# Minibinder design against the predicted O-methyltransferase YrrM from Brachymonas

Target sequence: MPAPALLALQQATRAHQRAHGCNAHTFEDGEGLWQLVAAHQPRRVLELGTGLGYTACLMALASPEAVVDTLEGDAIHAELARDQIAQLGLQQRVRLHEGSFSVTLPALQLQAGSLDLVFFDGNMPAFVLVQRFHSLLAPGGLLVCANLELNGPLGARRAKAELNDTTRWQRLPGLENGLTWVARKQGDAALQHELVRSGP

Starting binder: MPKFDDEEIAELAKIFANPKRDSDDLVELFLFAVEGYDLSESQLVALVSGFPKSSYPKLREVLRNAGYSESVIEKVFENAR

Co-folded model of the target and the binder:
Amino acid sequence: MPAPALLALQQATRAHQRAHGCNAHTFEDGEGLWQLVAAHQPRRVLELGTGLGYTACLMALASPEAVVDTLEGDAIHAELARDQIAQLGLQQRVRLHEGSFSVTLPALQLQAGSLDLVFFDGNMPAFVLVQRFHSLLAPGGLLVCANLELNGPLGARRAKAELNDTTRWQRLPGLENGLTWVARKQGDAALQHELVRSGP
Amino acid sequence: MPKFDDEEIAELAKIFANPKRDSDDLVELFLFAVEGYDLSESQLVALVSGFPKSSYPKLREVLRNAGYSESVIEKVFENAR
Repeated sequence: MPAPALLALQQATRAHQRAHGCNAHTFEDGEGLWQLVAAHQPRRVLELGTGLGYTACLMALASPEAVVDTLEGDAIHAELARDQIAQLGLQQRVRLHEGSFSVTLPALQLQAGSLDLVFFDGNMPAFVLVQRFHSLLAPGGLLVCANLELNGPLGARRAKAELNDTTRWQRLPGLENGLTWVARKQGDAALQHELVRSGP
Repeated sequence: MPKFDDEEIAELAKIFANPKRDSDDLVELFLFAVEGYDLSESQLVALVSGFPKSSYPKLREVLRNAGYSESVIEKVFENAR
């Protein structure tokens, strides 16, 4: 169950979006995300799209040993998010990186297979990054992919087609009534091919 | 490297041509597409042609940083419409 402070942060995100008409997306399925993260207990989390910090803080609270690296390009959102992270006492485990994804993501120098969960909630089509997320995830790691419909049906169709490739992903129950897809990185695709090659 | 089909390239080019979108966001989208996908020279021409010419210096830099030779980059922009 999400904490009352998280519910207040979710409501503040909605209020900010209404007041400014900005791209501070309000993730609506906090209960579903909480239950997913609590069950999986990821240790290394990457988030693209901090907003005001709601989902980053939620994931850190649901998985007490998690370190969450969260990326935000909007300076106003980043400032507000830092305040919320500090108010929740999470500044040592939720690490905000301000700047565009093309700057902040390479600056992290992430190794292939190093992440347990990627949460994508950015203001760009997921299909251009899904292959990179797959590379960064450990086998069994999760991609939580929000905003699939953001750039129309073609971008959504492409991202969904990639996430439906069962040699690379296992689809899990979605969040936000199916608007947010959850997929687990398959293990041993290379071993699977090797066994077929060397079989009888 | 995954590839785009012709329909996907045409739709992506329409996104790049949208005057309501922030130009720096579109250059960033182009960067991620170039880094994540196997794009032919004709596909690069189609995508670049969606952008206003004011974006071309940043697009050249994206291609240069992705490892395209100057001769390929010049050919792409010579053929852009």

All structures and binding outcomes described here were computed rather than measured.

## Round 1: K20S

K20S made no appreciable difference to predicted binding. Neither lysine nor serine at this binder loop position kept steady contact with the target, which probably explained the indifference. The starting design remained the baseline.

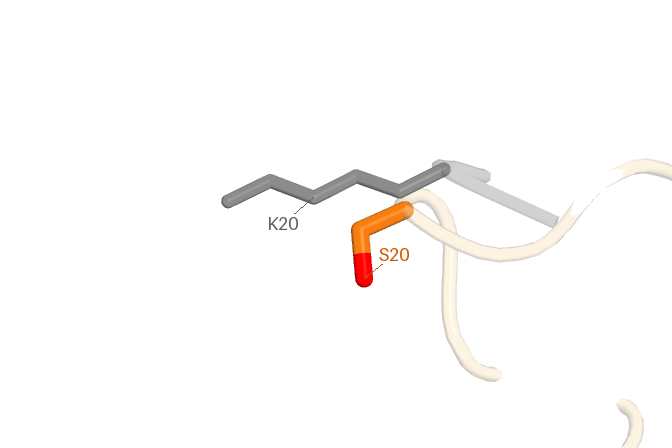
K20S, with the old side chain in gray and the new one in orange; target residues, blue in the close-ups, are too distant to appear here. These views use one predicted model apiece and draw its polar contacts as dashes; the text goes by what most predictions agree on, which may be fewer bonds.

## Round 2: E8M+F32M

E8M+F32M produced a predicted loss and was dropped. In the binder's first helix, Met8 lay against the target's Phe127 and Arg158 but could not reproduce the glutamate's salt bridge to Arg158. In the second helix, Phe32 had nestled among target residues Phe101, Ser102, Met124, Val128, Leu129 and Arg132; Met32 reached only Phe101, Met124 and Leu129.

Elsewhere, binder Asp5 picked up a salt bridge to Arg158, while binder Glu28 lost hydrogen bonds to target Ser100 and Ser102. Either substitution could have been responsible for the outcome.

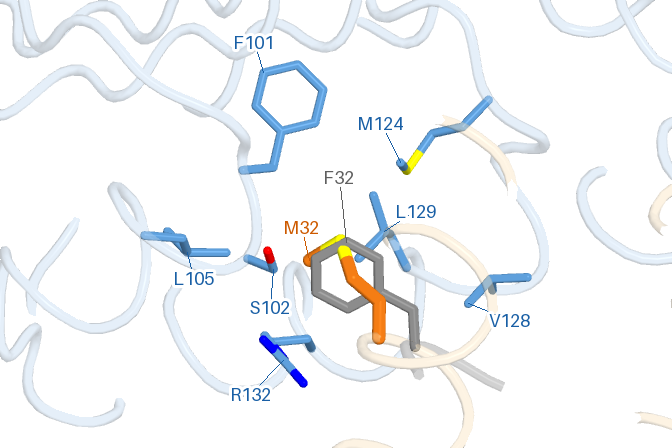
F32M among target residues Phe101, Ser102, Met124, Val128, Leu129 and Arg132.

## Round 3: E7N+L29T

A predicted gain made E7N+L29T the new baseline. Asn7, in the first helix, gave up the glutamate's salt bridge to target Arg157. Thr29, in the second, kept the leucine's contact with target Pro125 but no longer reached Val128.

Both positions thus shed contacts, although binder Asp25 gained a hydrogen bond to target Asn123. The smaller residue at 29 may have let the helix settle differently, but neither substitution was tested alone.

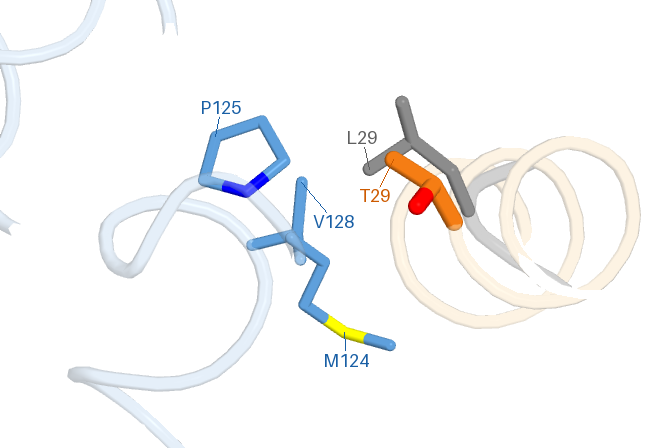
L29T beside target residues Met124, Pro125 and Val128.

## Round 4: E11R

Predicted binding held level with E11R, which was not kept. Like the glutamate, Arg11 in the first helix rested against target Leu154, presumably through its hydrocarbon stem. It also brought a positive charge near target Arg157, with no evident net penalty.

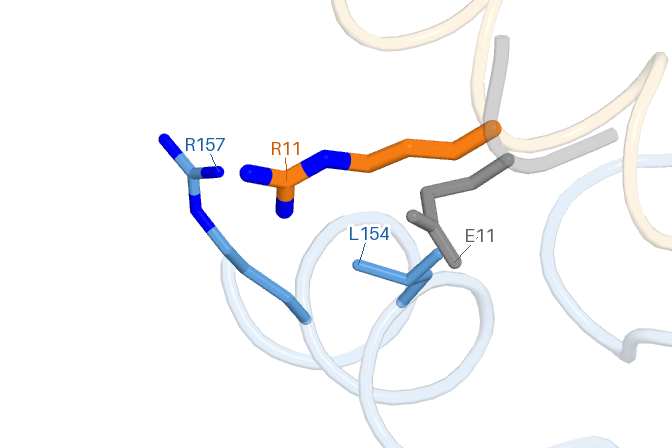
E11R near target residues Leu154 and Arg157.

## Round 5: E8N+D25S

E8N+D25S was set aside after a predicted loss. Asn8 still touched target Arg158 but, being neutral, formed no salt bridge. Ser25, in the second helix, only grazed target Asn123, to which the aspartate had hydrogen-bonded. Removing these acidic partners plausibly caused the loss, though their shares could not be separated.

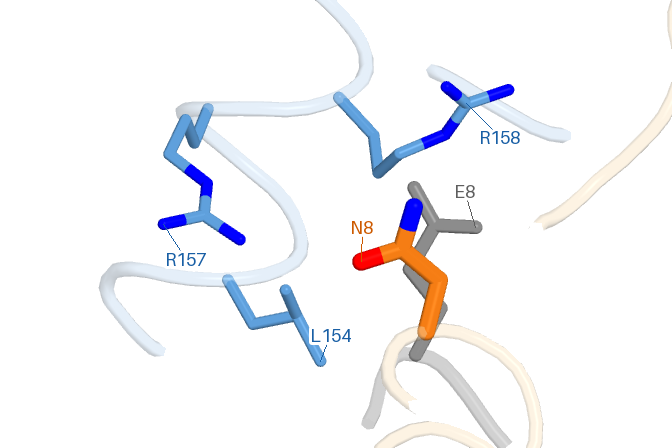
E8N with target residues Leu154, Arg157 and Arg158.

## Round 6: E35R

E35R also brought a predicted loss, leaving the baseline unchanged. Glu35, in the second helix, had formed a salt bridge with target Arg132, whereas Arg35 found no stable partner. Binder Phe32 lost its own contact with Arg132 too, suggesting that the acid had helped hold that arginine against the ring.

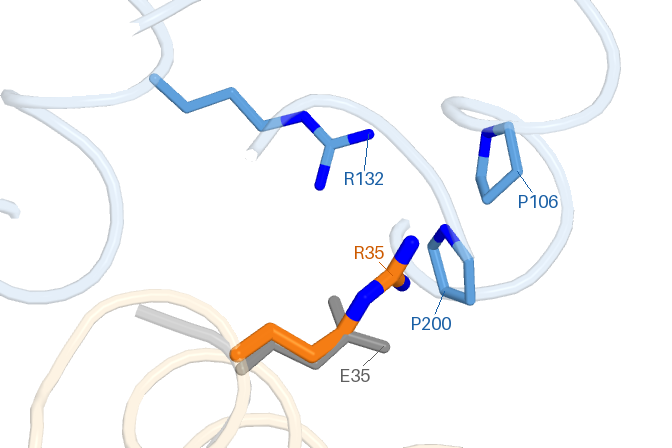
E35R with target residues Pro106, Arg132 and Pro200.

## Round 7: E28D

E28D gave a predicted gain and joined the baseline. From the second helix, Glu28 had hydrogen-bonded to the target's Ser100 and Ser102 and to the backbone of Phe101 and Ser102. Asp28 kept the bonds to that backbone and to Ser102, but let go of Ser100 and no longer leaned on Phe101 or Met124.

Backbone NH groups near the start of a helix are good partners for a carboxylate. Aspartate, shorter by a methylene, may have served them with less flexibility to surrender on binding.

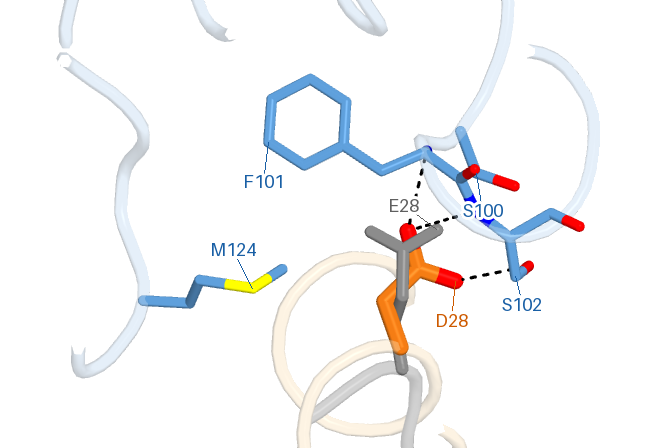
E28D facing target residues Ser100, Phe101, Ser102 and Met124.

## Round 8: Y37K

Y37K caused a large predicted loss and was discarded. Tyr37, in a binder loop, had lain against target Phe127 and hydrogen-bonded to its backbone. Lys37 made no lasting contact, and a new contact between binder Phe32 and target Leu105 did not compensate. A flexible, charged side chain was probably a poor replacement for a ring on this hydrophobic surface.

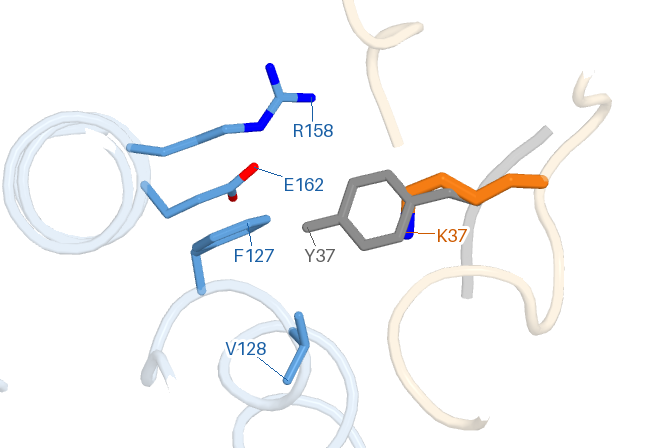
Y37K near target residues Phe127, Val128, Arg158 and Glu162.

## Round 9: E11Y+L12Y

The predicted loss from E11Y+L12Y was large, and the pair was not kept. Tyr11 retained contact with target Leu154, reached Asn151 and hydrogen-bonded to its backbone. Tyr12 lay against target Pro125 and Phe127, where the leucine had only brushed Phe127.

These added contacts did not explain the result. Adjacent bulky rings may have disturbed how the first helix sat, but neither was tried alone.

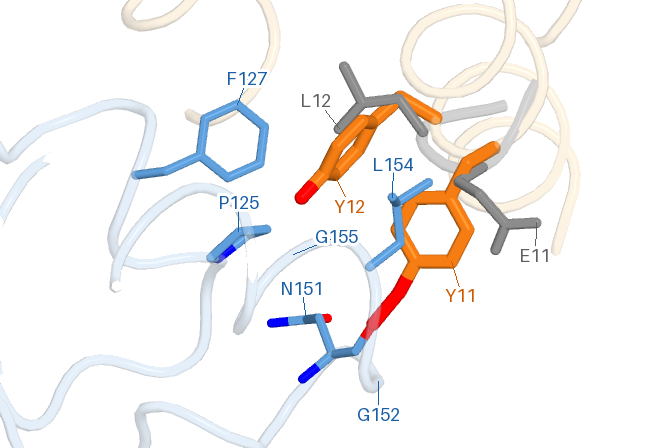
E11Y+L12Y beside target residues Pro125, Phe127, Asn151 and Leu154.

## Round 10: F32R

F32R led to a large predicted loss, so Phe32 stayed. With arginine there, the binder could not be placed reliably on the target, and no new contacts could be read. The likely difficulty was putting a positive charge into the largely nonpolar pocket formed by target Phe101, Met124, Val128 and Leu129, next to the positive Arg132.

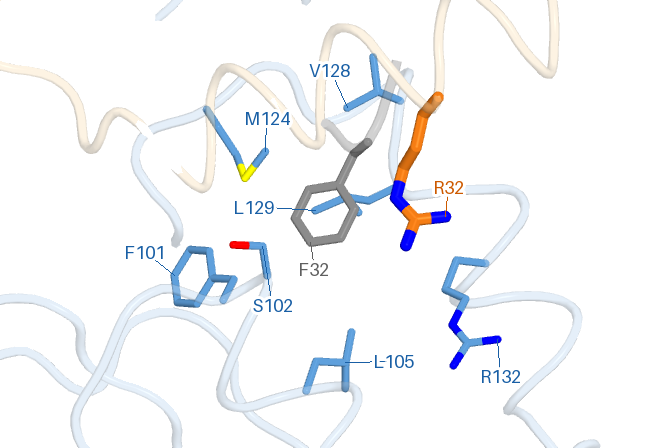
F32R with target residues Phe101, Met124, Val128, Leu129 and Arg132.

## Round 11: T29I+L31V

T29I+L31V yielded neither a predicted gain nor a loss, and the baseline stood. In the second helix, Ile29 added target Met124 to the existing Pro125 contact, while Val31 touched target Ser102 as leucine had. Binder Asp28 gained a hydrogen bond to target Ser100, but binder Asp25 lost its bond to Asn123 and Glu8 slipped off Leu154. These shifts may have offset one another.

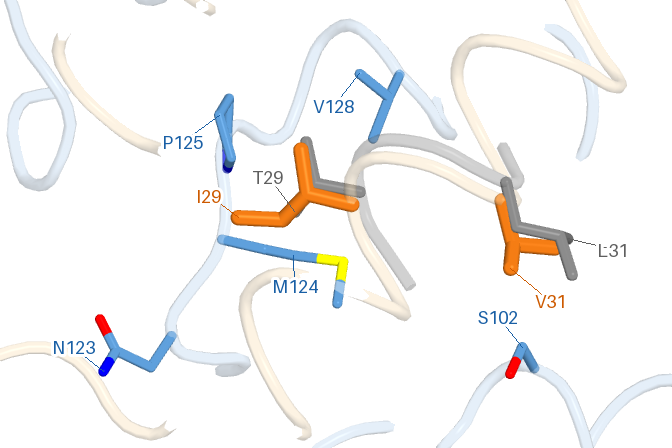
T29I+L31V alongside target residues Ser102, Asn123, Met124, Pro125 and Val128.

## Round 12: E11L+E35D

Predicted binding was essentially unchanged by E11L+E35D, which was not carried forward. Leu11 touched target Phe127 as well as Leu154, and Asp35 preserved the salt bridge to target Arg132. Extra contacts elsewhere, including binder Tyr37 with target Val128, brought no net benefit. Set beside E35R, this suggested that charge mattered more than length at position 35.

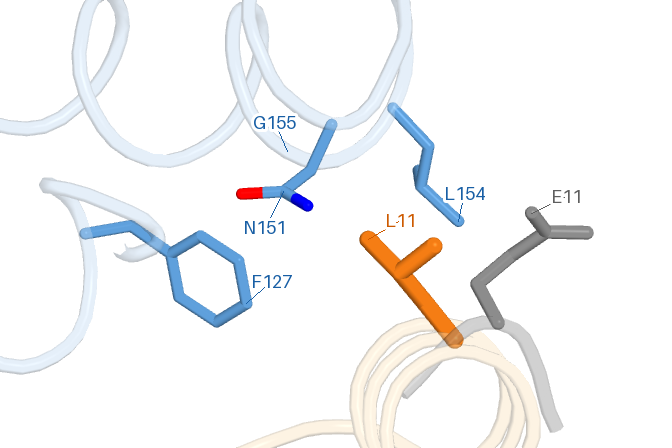
E11L near target residues Phe127, Asn151, Leu154 and Gly155.

## Round 13: F32V

F32V was dropped after a large predicted loss. Val32 still met the target's Met124, Val128 and Leu129 but fell short of Phe101, Ser102 and Arg132. Because valine is also nonpolar, hydrophobicity alone seemed insufficient: the pocket appeared to need the reach and broad face of the ring.

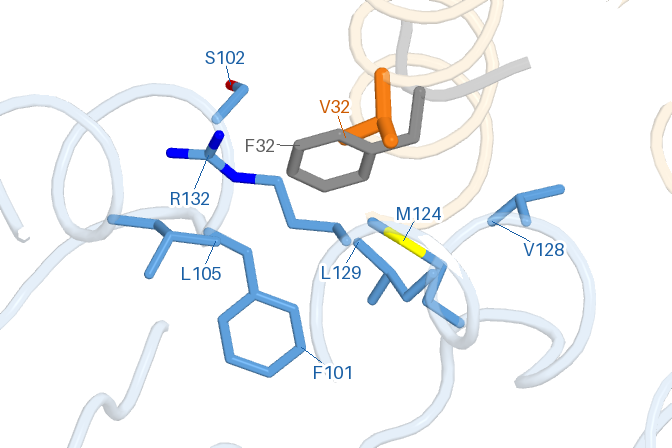
F32V among target residues Phe101, Ser102, Met124, Val128, Leu129 and Arg132.

## Round 14: I15M+Y37F

I15M+Y37F delivered a predicted gain and became the baseline. In the first helix, Met15 settled against target Pro125, where isoleucine had only skimmed Pro125 and Asn151. Phe37, lacking the hydroxyl, lost the hydrogen bond to the target's Phe127 backbone but kept the ring contact and added Val128.

Better nonpolar packing at either position could have supplied the gain. The result also suggested that Y37K had suffered more from losing the ring than the hydrogen bond.

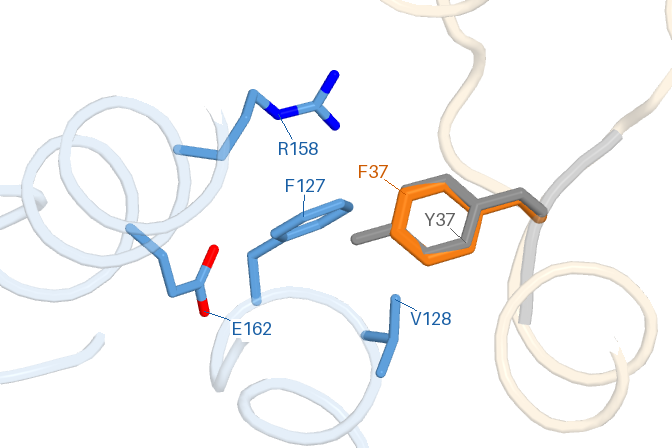
Y37F beside target residues Phe127, Val128, Arg158 and Glu162.

## Round 15: M15S+F32M

A large predicted loss followed M15S+F32M, and the baseline was retained. The small, polar Ser15 lost hold of target Pro125. Met32 kept much of the pocket but missed target Leu105 and Arg132, and binder Glu35 lost its salt bridge to Arg132. Reduced packing at both positions was a plausible cause, though the blame could not be divided.

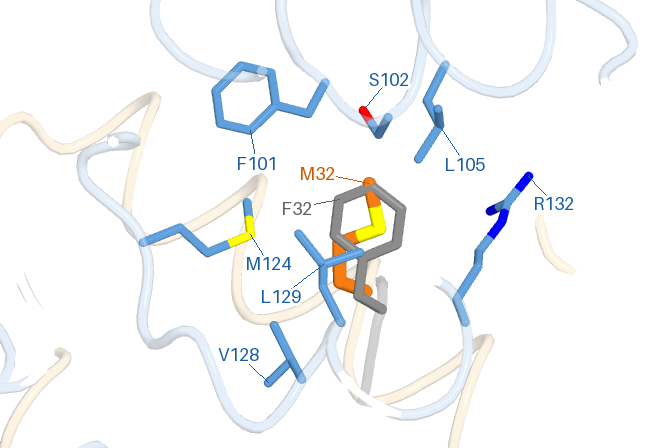
F32M with target residues Phe101, Leu105, Met124, Val128, Leu129 and Arg132.

## The best design

The best design carried E7N+I15M+E28D+L29T+Y37F, from rounds 3, 7 and 14. It showed a large predicted gain over the starting binder, and its interface was modelled with confidence.

Final binder: MPKFDDNEIAELAKMFANPKRDSDDLVDTFLFAVEGFDLSESQLVALVSGFPKSSYPKLREVLRNAGYSESVIEKVFENAR

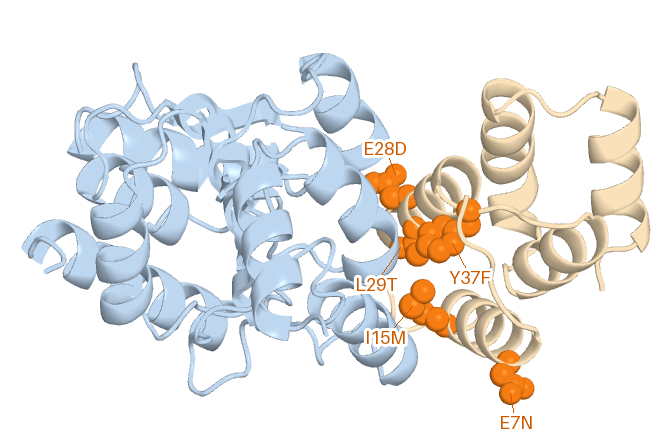
The final complex, with the target in pale blue, the binder in pale orange and side chains that differ from the start as orange spheres.

## What the predictions favored

The predictions favored phenylalanine at binder position 32, filling the target pocket lined by Phe101, Ser102, Leu105, Met124, Val128, Leu129 and Arg132. They also favored a ring at 37 against target Phe127 and Val128, with no apparent need for a hydroxyl. Binder Phe4 and Leu12 shared Phe127, while Met15 and Thr29 covered target Pro125.

Around this core, acidic binder residues were preferred: aspartate at 28 for the target's Phe101 and Ser102 backbone, and glutamate or aspartate at 35 for Arg132. Glu8 opposite target Arg158 and Asp25 opposite Asn123 looked worth keeping, although they were only changed in combinations. Binder positions 7 and 20 appeared tolerant, as did 11 with arginine or leucine.

The predictions argued against arginine or valine at 32, arginine at 35, lysine at 37, and tyrosines at 11 and 12 together. Methionine at 32 accompanied a predicted loss in both pairings tried.